# Mutating a nanobody against a bacterial phosphotyrosine protein phosphatase I domain-containing protein

Target sequence: MPAPSASRVVFLCTGNICRSPLAEALARQKLGATGLSFSSAGLEAPAGHPASRSSVEYALAKGAELAEHASQPVTAGLLADTAWVIGMTRSHAAIFRSRWGRVYDGAIGVLGLPGVDLAGRTHTPDDTVEVDDPYGRDRDAYFACGDQIDHLLARWADTFTALSRASRDAAQGESG

Starting nanobody, numbered sequentially like the target rather than by an antibody scheme: EVQLVESGGGLVQAGGSLRLSCVASGIFIEGHILAWYRQPPGNERDWVATIEDPLTDDADSVKGRFTVSRDNAKNTLYLQMNSLEPEDTATYYCWDFMGAIWGQGTLVTVSS

Here is the predicted structure of the unmutated complex.
């Protein structure tokens, strides 16, 4: 079970080099004042690989830091303090739930469905916005992907603000 | 059936060179992001070098000594390793990000 003050948000894609690192960097830039810890991981990601160069270029153009990214797989250690795992697509969320649902107690979401916890749900709406893989496409495709992630993250602000408040309240209760 | 098969490993003296190959079958590698990793004895796999056309990137520990390349007509990824050091001793693996598949590995031993 996550700690009562769990405050990590993990963005998830397959390789952790194109989409989820961008989501992490943009969230850290836009929502860093929340005090939440933003991270990313991949369902099929060997450790230690830098982000795709086009993703790094996009992040730089937005003033976000991604040049130091190192890919990582999902691990029990990463999940122990994690309140949200957010896939770029419905498939990411479904595969994660299938593999990790028995040991992960936090919320599971899709970036295109802001604030909706899919744990315990059997159906994700057919019109859920999905962040398509830009892999193998040109720079414009990567930049369109980045813009999509940026716009979707803005719609998570209320959810992350509520999480930040709840996490701080739990931590302060322990001090009394 | 998709396979990646590494070859070219062996015993070499420090300061020497080797060229590793990774031949793909069951899939065409043109356009893929392909990487070399290595696993030193008793350690985790570490990233070595990646080719993401038209660019390559390599880890600091091998910077300037190793060169990754590909030959799409032969469906093969290469790693040219120069100025080898005993610390380069490892099993070397190729990885295809699109296929999410490893090769079987080829052992490189660098003697002092």
């Amino acid at each position: 079970m996550p700690a009562p003050s769990a405050s990590r948000v993990v963005f998830l894609c397959t390789g952790n080099i194109c989409r989820s690192p961008l989501a992490e960097a943009l969230a850290r830039q836009k929502l860093g004042a929340t005090g939440l810890s933003f991270s990313s991981a991949g369902l099929e990601a060997p450790a230690g690989h830098p982000a795709s160069r086009s993703s790094v270029e996009y992040a730089l153009a937005k003033g976000a830091e991604l040049a130091e990214h190192a890919s990582q797989p999902v691990t029990a250690g990463l999940l122990a303090d994690t309140a949200w795992v957010i896939g770029m697509t419905r498939s990411h969320a479904a595969i994660f739930r299938s593999r990790w649902g028995r040991v992960y107690d936090g919320a599971i979401g899709v970036l295109g469905l802001p604030g909706v916890d899919l744990a315990g749900r059997t159906h994700t709406p057919d019109d859920t916005v999905e962040v398509d893989d830009p892999y193998g496409r040109d720079r414009d495709a990567y930049f369109a992907c980045g813009d999509q992630i940026d716009h979707l993250l803005a719609r998570w602000a209320d959810t992350f603000t509520a999480l930040s408040r709840a996490s701080r309240d739990a931590a302060q209760g322990e001090s009394g | 059936e998709v396979q990646l098969v590494e070859s070219g490993g062996g015993l070499v003296q420090a300061g020497g060179s080797l060229r590793l190959s990774c031949v793909a079958s069951g899939i065409f590698i043109e356009g893929h992001i392909l990487a070399w990793y290595r696993q030193p004895p008793g350690n985790e796999r570490d990233w070595v070098a990646t080719i993401e056309d038209p660019l390559t990137d390599d880890a600091d520990s091998v910077k300037g000594r190793f060169t990754v390349s590909r030959d799409n007509a032969k469906n093969t990824l290469y790693l040219q390793m120069n100025s080898l050091e005993p610390e380069d001793t490892a099993t070397y693996y190729c990885w295809d990000f699109m296929g999410a598949i490893w090769g079987q590995g080829t052992l490189v031993t660098v003697s002092s």

All structures here were modelled, and every effect on binding is a prediction drawn from them rather than a measurement.

## The loops facing target Tyr135 and Arg53

In trial 1, I33W made the binder no more or less sticky toward the target in the model. Ile33, in the binder's CDR1, lay against target Ile17 and Tyr135 and hydrogen-bonded to Tyr135 through its backbone. Tryptophan preserved all of this and also reached target Cys18. The site apparently had room for a larger hydrophobic side chain but offered little reward for it, so the starting design remained the parent.

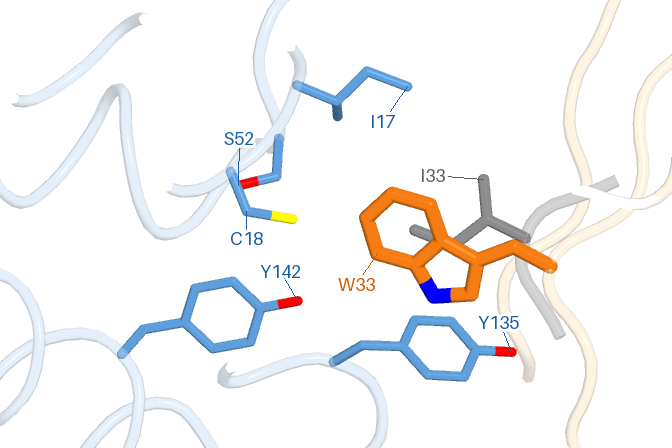
I33W, with the old side chain in gray, the new one in orange, and target residues including Ile17, Cys18 and Tyr135 in blue. In every panel, a dashed line is a polar contact in that particular model; some don't hold up in repeat predictions, and the text doesn't count them.

Incorporating E52S in trial 2 was predicted to reduce affinity. The binder's Glu52, in CDR2, only grazed target Ser52, Arg53 and Tyr142, yet with serine in its place the complex could not be modelled with confidence. Such light contacts did not explain the loss. Possibly the glutamate's reach or its negative charge, close to the target's arginine, mattered more than they suggested. Glu52 stayed.

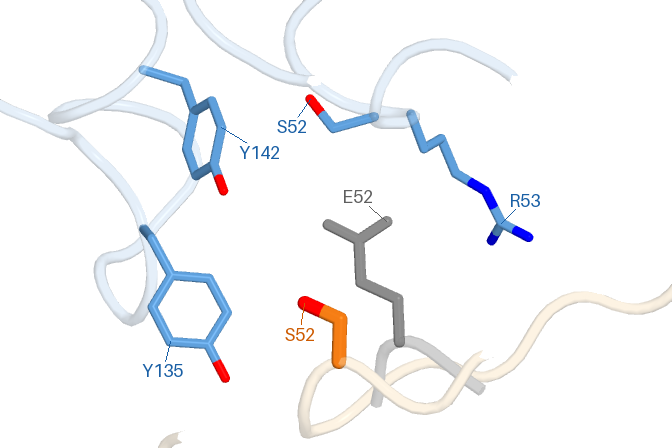
E52S near target Ser52, Arg53, Tyr135 and Tyr142.

Trial 3 put L55T into the binder's CDR2, which left computed binding essentially as it was. Leu55 rested against target Arg53, and the smaller, more polar threonine did the same. This contact seemed undemanding about the side chain that supplied it, and the mutation was not kept.

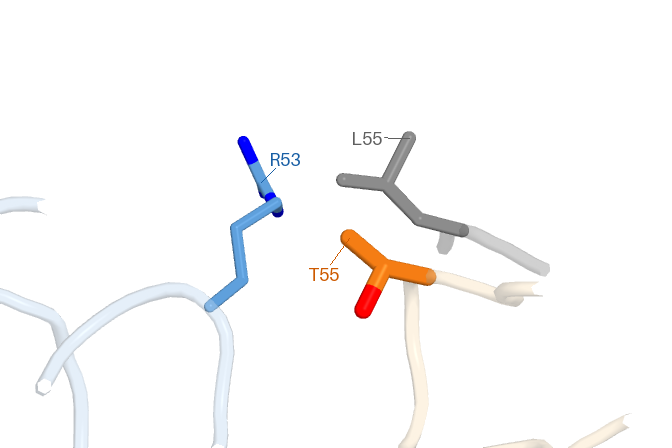
L55T beside target Arg53.

The M98F variant of trial 4 seemed, by prediction, to bind about as strongly as the parent. Both methionine and phenylalanine at this CDR3 position leaned on target Tyr135. An aromatic ring can be a good partner for a tyrosine, but here it gained no new contact, and the parent was unchanged.

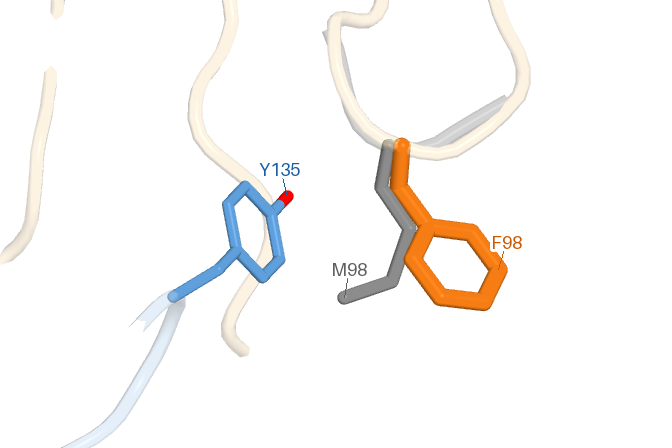
M98F beside target Tyr135.

In trial 5, the in silico affinity of the G31Y variant was on par with the parent's. The binder's Gly31, in CDR1, hydrogen-bonded to target Tyr135 through its backbone, and tyrosine made the same bond without adding anything through its ring. A main-chain interaction can survive a large change of side chain, which probably accounted for the indifference. Glycine was retained.

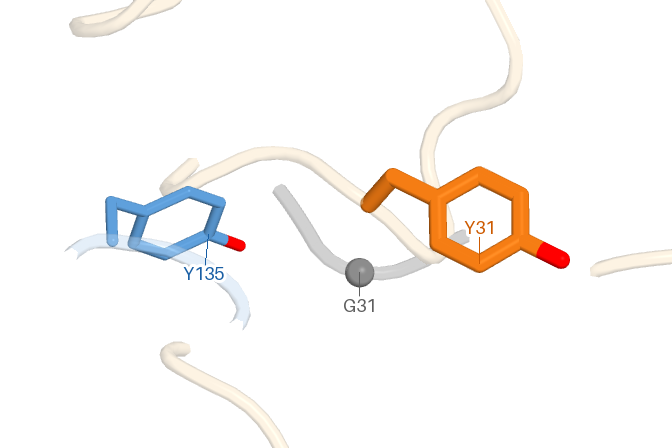
G31Y beside target Tyr135.

## CDR2 and the residues facing target Ile17

Trial 6 combined E52Y/L55V/D57E/F97L, which rendered the binder far less sticky in the prediction. In the parent's CDR2, Glu52 and Leu55 lay by target Arg53, while Asp57 brushed target Pro50 and Arg53. Phe97, in CDR3, sat against target Ile17 and His49. The variant had no reliable bound arrangement from which to read new contacts. It had lost both an acidic side chain and an aromatic one, but this trial could not apportion the damage, and the set was discarded.

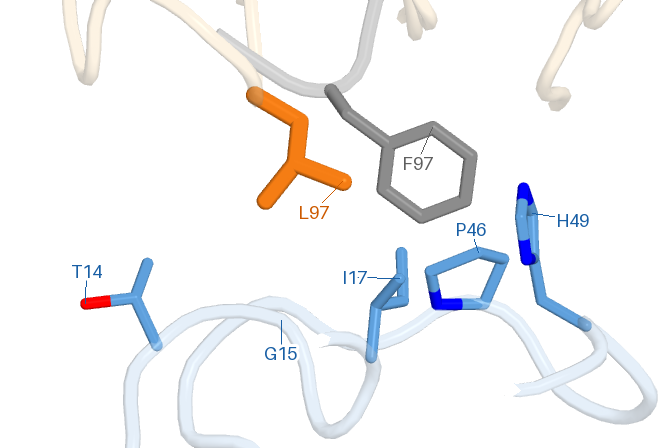
F97L, one of the trial 6 mutations, with target Gly15, Ile17, Pro46 and His49.

Introducing I33V/E52K/L55A/T56M in trial 7 was expected to cut affinity sharply. The mutations shortened the binder side chains that touched target Ile17 and Tyr135 (position 33) and target Arg53 (position 55). They also reversed the charge at position 52 and replaced Thr56, whose backbone bonded to Arg53. Again the model could not place the binder confidently. A lysine close to the target's arginine was a plausible liability, though any of the mutations might have contributed. None was carried forward.

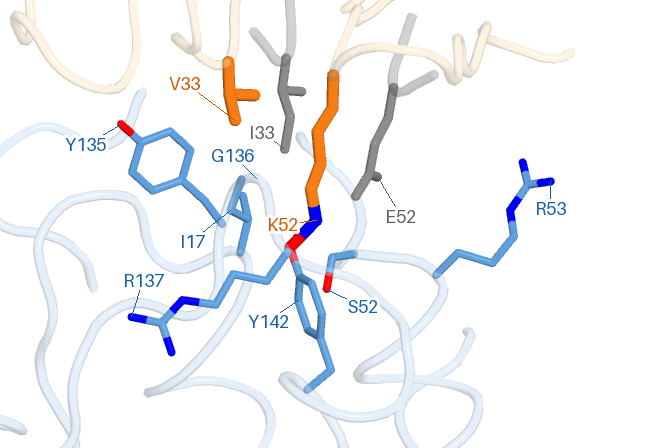
E52K and I33V from trial 7, with target Ile17, Ser52, Arg53, Tyr135 and Tyr142.

Trial 8 tested F97L alone in the binder, and it greatly weakened predicted binding. Where Phe97 had met target Ile17 and His49, leucine left no trustworthy docked structure. Because leucine is also hydrophobic, the result suggested that the site needed the size or flat shape of the ring. This mutation could have been enough to account for trial 6, although that did not clear its companions. The starting design was still the parent.

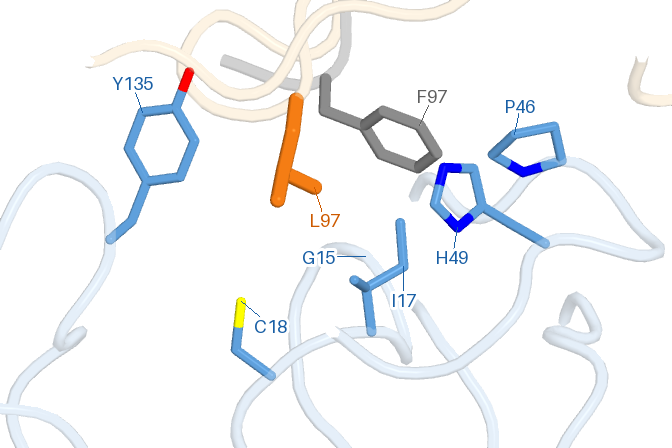
F97L among target Gly15, Ile17, Cys18, Pro46, His49 and Tyr135.

## Around target His49 and Pro50

In trial 9, the T50N variant appeared in the model to bind far more strongly than the parent. The binder's Thr50, in CDR2, both touched and hydrogen-bonded to target His49, and asparagine did likewise. The differences arose nearby. In the binder's framework, Tyr37 gained a hydrogen bond to the backbone of target Ala47, and Trp47 came against target Gly48, while binder Glu52 settled onto target Ser52. Asparagine may have satisfied the histidine in a geometry that let the surrounding surface sit closer. This variant became the parent.

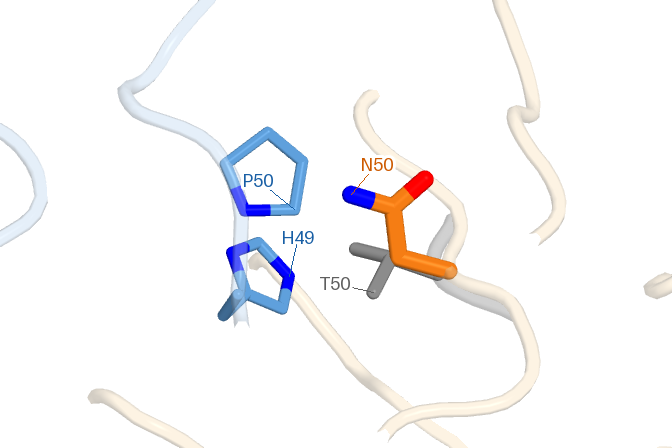
T50N with target His49 and Pro50.

In trial 10, the computed affinity of the N50S/L55Y/D57I/M98G variant improved over the new parent's. The binder's Ser50 maintained the contact and hydrogen bond with target His49, and Tyr55 took over from leucine against target Arg53. Asp57 had hardly reached target Pro50, whereas isoleucine packed against it, a natural pairing of nonpolar surfaces. Gly98 gave up methionine's side-chain contact with target Tyr135 and bonded to that residue through its backbone instead. The new interactions at positions 57 and 98 were plausible contributors, but no mutation was isolated. All four passed into the next parent.

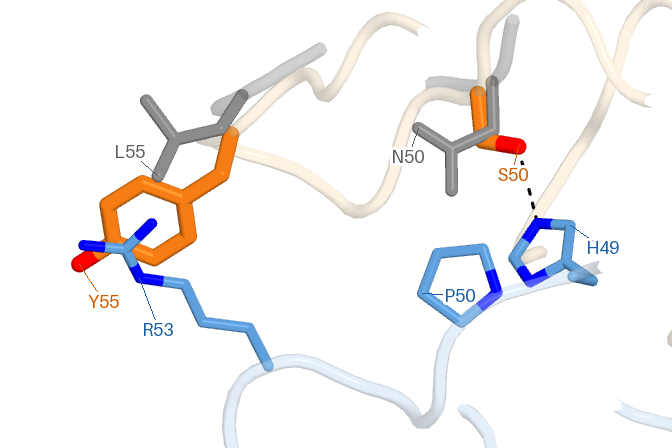
N50S and L55Y from trial 10, with target His49, Pro50 and Arg53.

The S50P mutation of trial 11 left the modelled binder much less sticky toward the target. Proline still touched target His49 but no longer hydrogen-bonded to it, and binder Ile57 lost its hold on target Pro50. A new hydrogen bond from binder His32 to target Tyr135 did not make up for this. Threonine, asparagine and serine had all bonded to His49, so a polar partner there seemed important, although proline's rigid ring might also have distorted the backbone. Ser50 was kept.

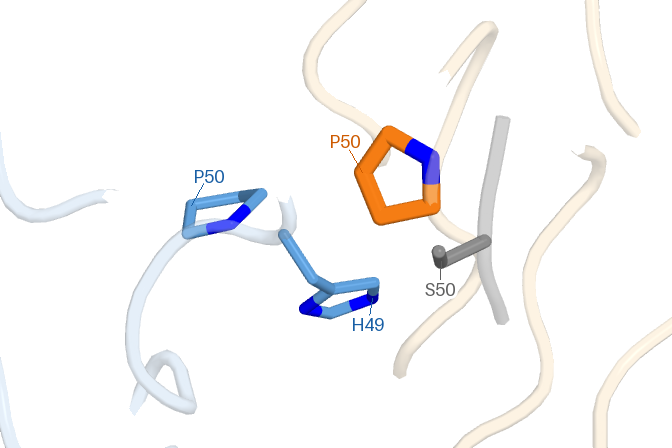
S50P in the binder, with the target's His49 and Pro50.

Incorporating F97D in trial 12 was predicted to lower affinity. In this parent, the binder's Phe97 touched target Gly15, Ile17, His49 and Tyr135, and of these aspartate reached only Tyr135. Binder Ile33 also came away from target Ile17, and binder Tyr37 lost its bond to the backbone of target Ala47, though binder Glu52 gained one to target Ser52. As with leucine, a smaller side chain apparently could not fill the space of the ring, and neighbouring contacts suffered too. The mutation was dropped.

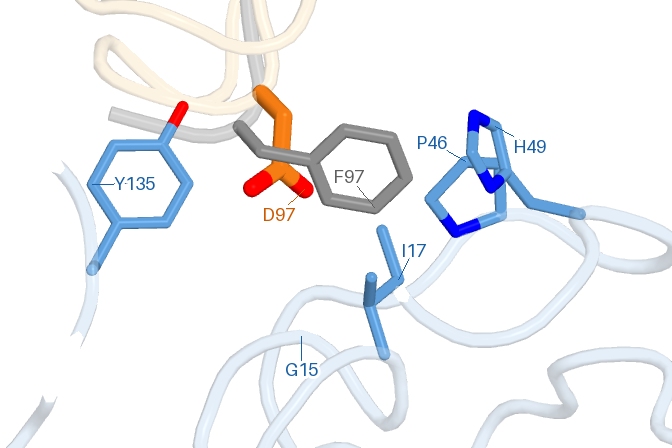
F97D among target Gly15, Ile17, Pro46, His49 and Tyr135.

## The surfaces at target Arg53 and Tyr135

Trial 13 placed E52R in the binder, which weakened computed binding severely. By now Glu52 lay against target Ser52 and Arg53 and hydrogen-bonded to the backbone of Arg53. Arginine abandoned these contacts and bonded instead to target Tyr142 and the backbone of target Arg137. The new bonds were evidently a poor exchange, perhaps because they came with a positive charge between target arginines. Together with the serine result, this pointed to a preference for glutamate, and the parent stood.

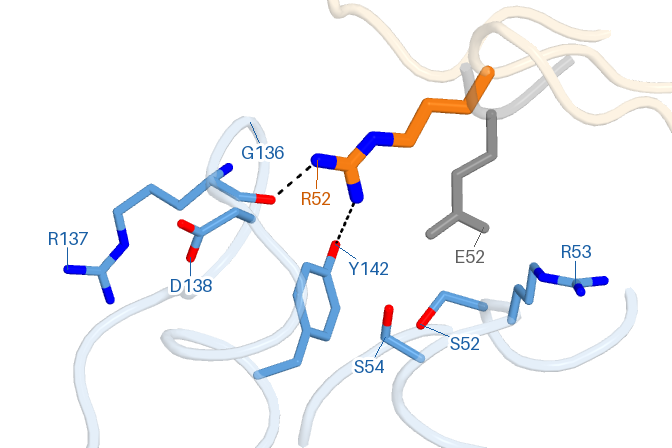
E52R with target Ser52, Arg53, Arg137 and Tyr142.

The I33K/Y55H/G98W/A100N variant of trial 14 seemed from the prediction to bind far less strongly than the parent. Binder Ile33 had packed with target Ile17 and Tyr135, Tyr55 with target Arg53, and Ala100 with target Glu44, while Gly98 had made a backbone bond to Tyr135. No dependable complex emerged after the changes. Lysine at a hydrophobic contact was one suspect. Tryptophan at position 98 might have crowded the loop, although phenylalanine had been tolerated there in the starting design. The causes could not be separated, and the set was rejected.

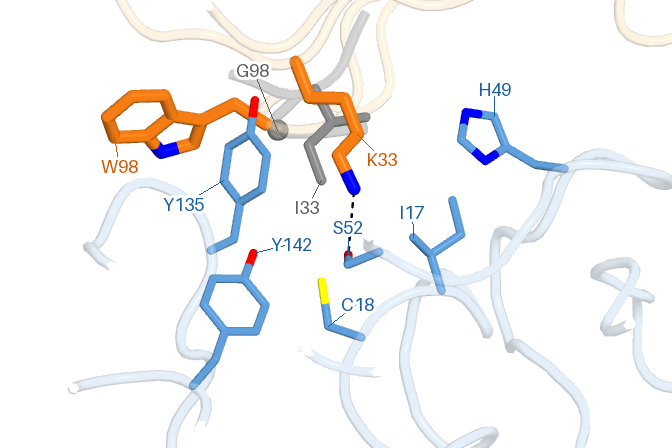
I33K and G98W from trial 14, with target Ile17, Cys18, His49 and Tyr135.

In trial 15, the H32E variant's in silico affinity rose above the parent's. The binder's His32, in CDR1, had simply rested on target Tyr135. Glutamate kept that contact and added a hydrogen bond, and binder Glu52 gained a hydrogen bond to target Ser52. A carboxylate is a good acceptor for a tyrosine hydroxyl, which may explain the benefit. The mutation was kept.

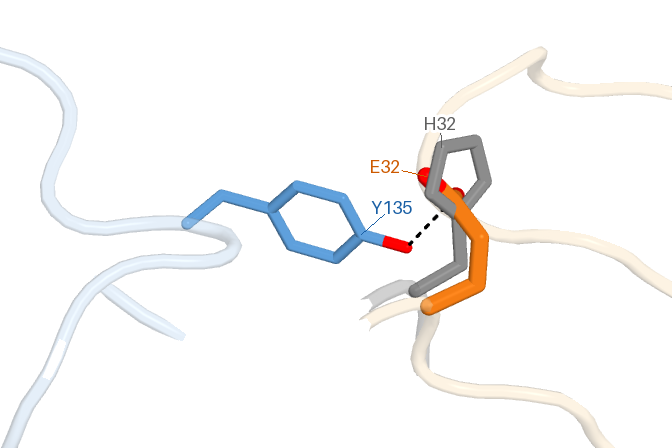
H32E beside target Tyr135.

## The whole interface

The best design overall came from trial 15 and differed from the start by H32E/T50S/L55Y/D57I/M98G. It was predicted to bind far better than the starting nanobody, and its interface was modelled with confidence.

Final sequence: EVQLVESGGGLVQAGGSLRLSCVASGIFIEGEILAWYRQPPGNERDWVASIEDPYTIDADSVKGRFTVSRDNAKNTLYLQMNSLEPEDTATYYCWDFGGAIWGQGTLVTVSS

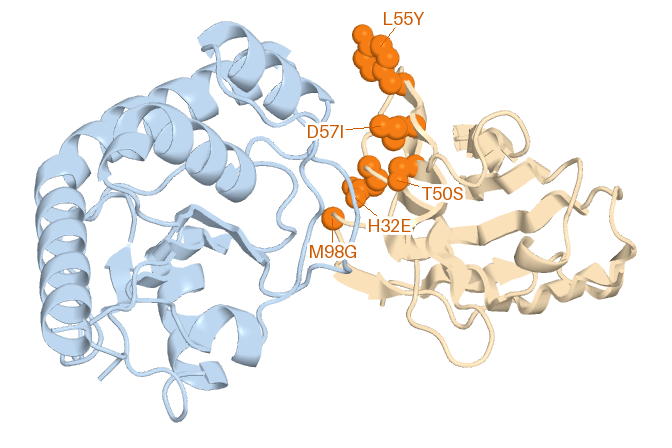
The whole final complex, with the target in pale blue, the binder in pale orange, and side chains that differ from the start as orange spheres.

The predictions favored a binder with phenylalanine at position 97, spanning target Gly15, Ile17, Pro46, His49 and Tyr135, and a hydrophobic neighbour at position 33, where isoleucine and tryptophan served equally. They favored a small polar side chain at position 50 to bond with target His49. Asparagine gave a large predicted gain there, and serine kept the bond within an improved combination. Glutamate was preferred at position 52, against target Ser52 and Arg53, and at position 32, against target Tyr135.

Around these, binder Tyr37, Trp47, Trp95, Ala100 and Trp102 covered the target loop from Glu44 to Pro50, although most were never varied. Tyr55, Ile57 and Gly98 contacted target Arg53, Pro50 and Tyr135 respectively, but earned their places only as a group. Aromatic substitutions at binder positions 31, 33 and 98 brought no predicted gain on their own. The models argued against replacing the ring at position 97 with a smaller side chain, putting proline at position 50, or exchanging Glu52 for a short or positively charged residue.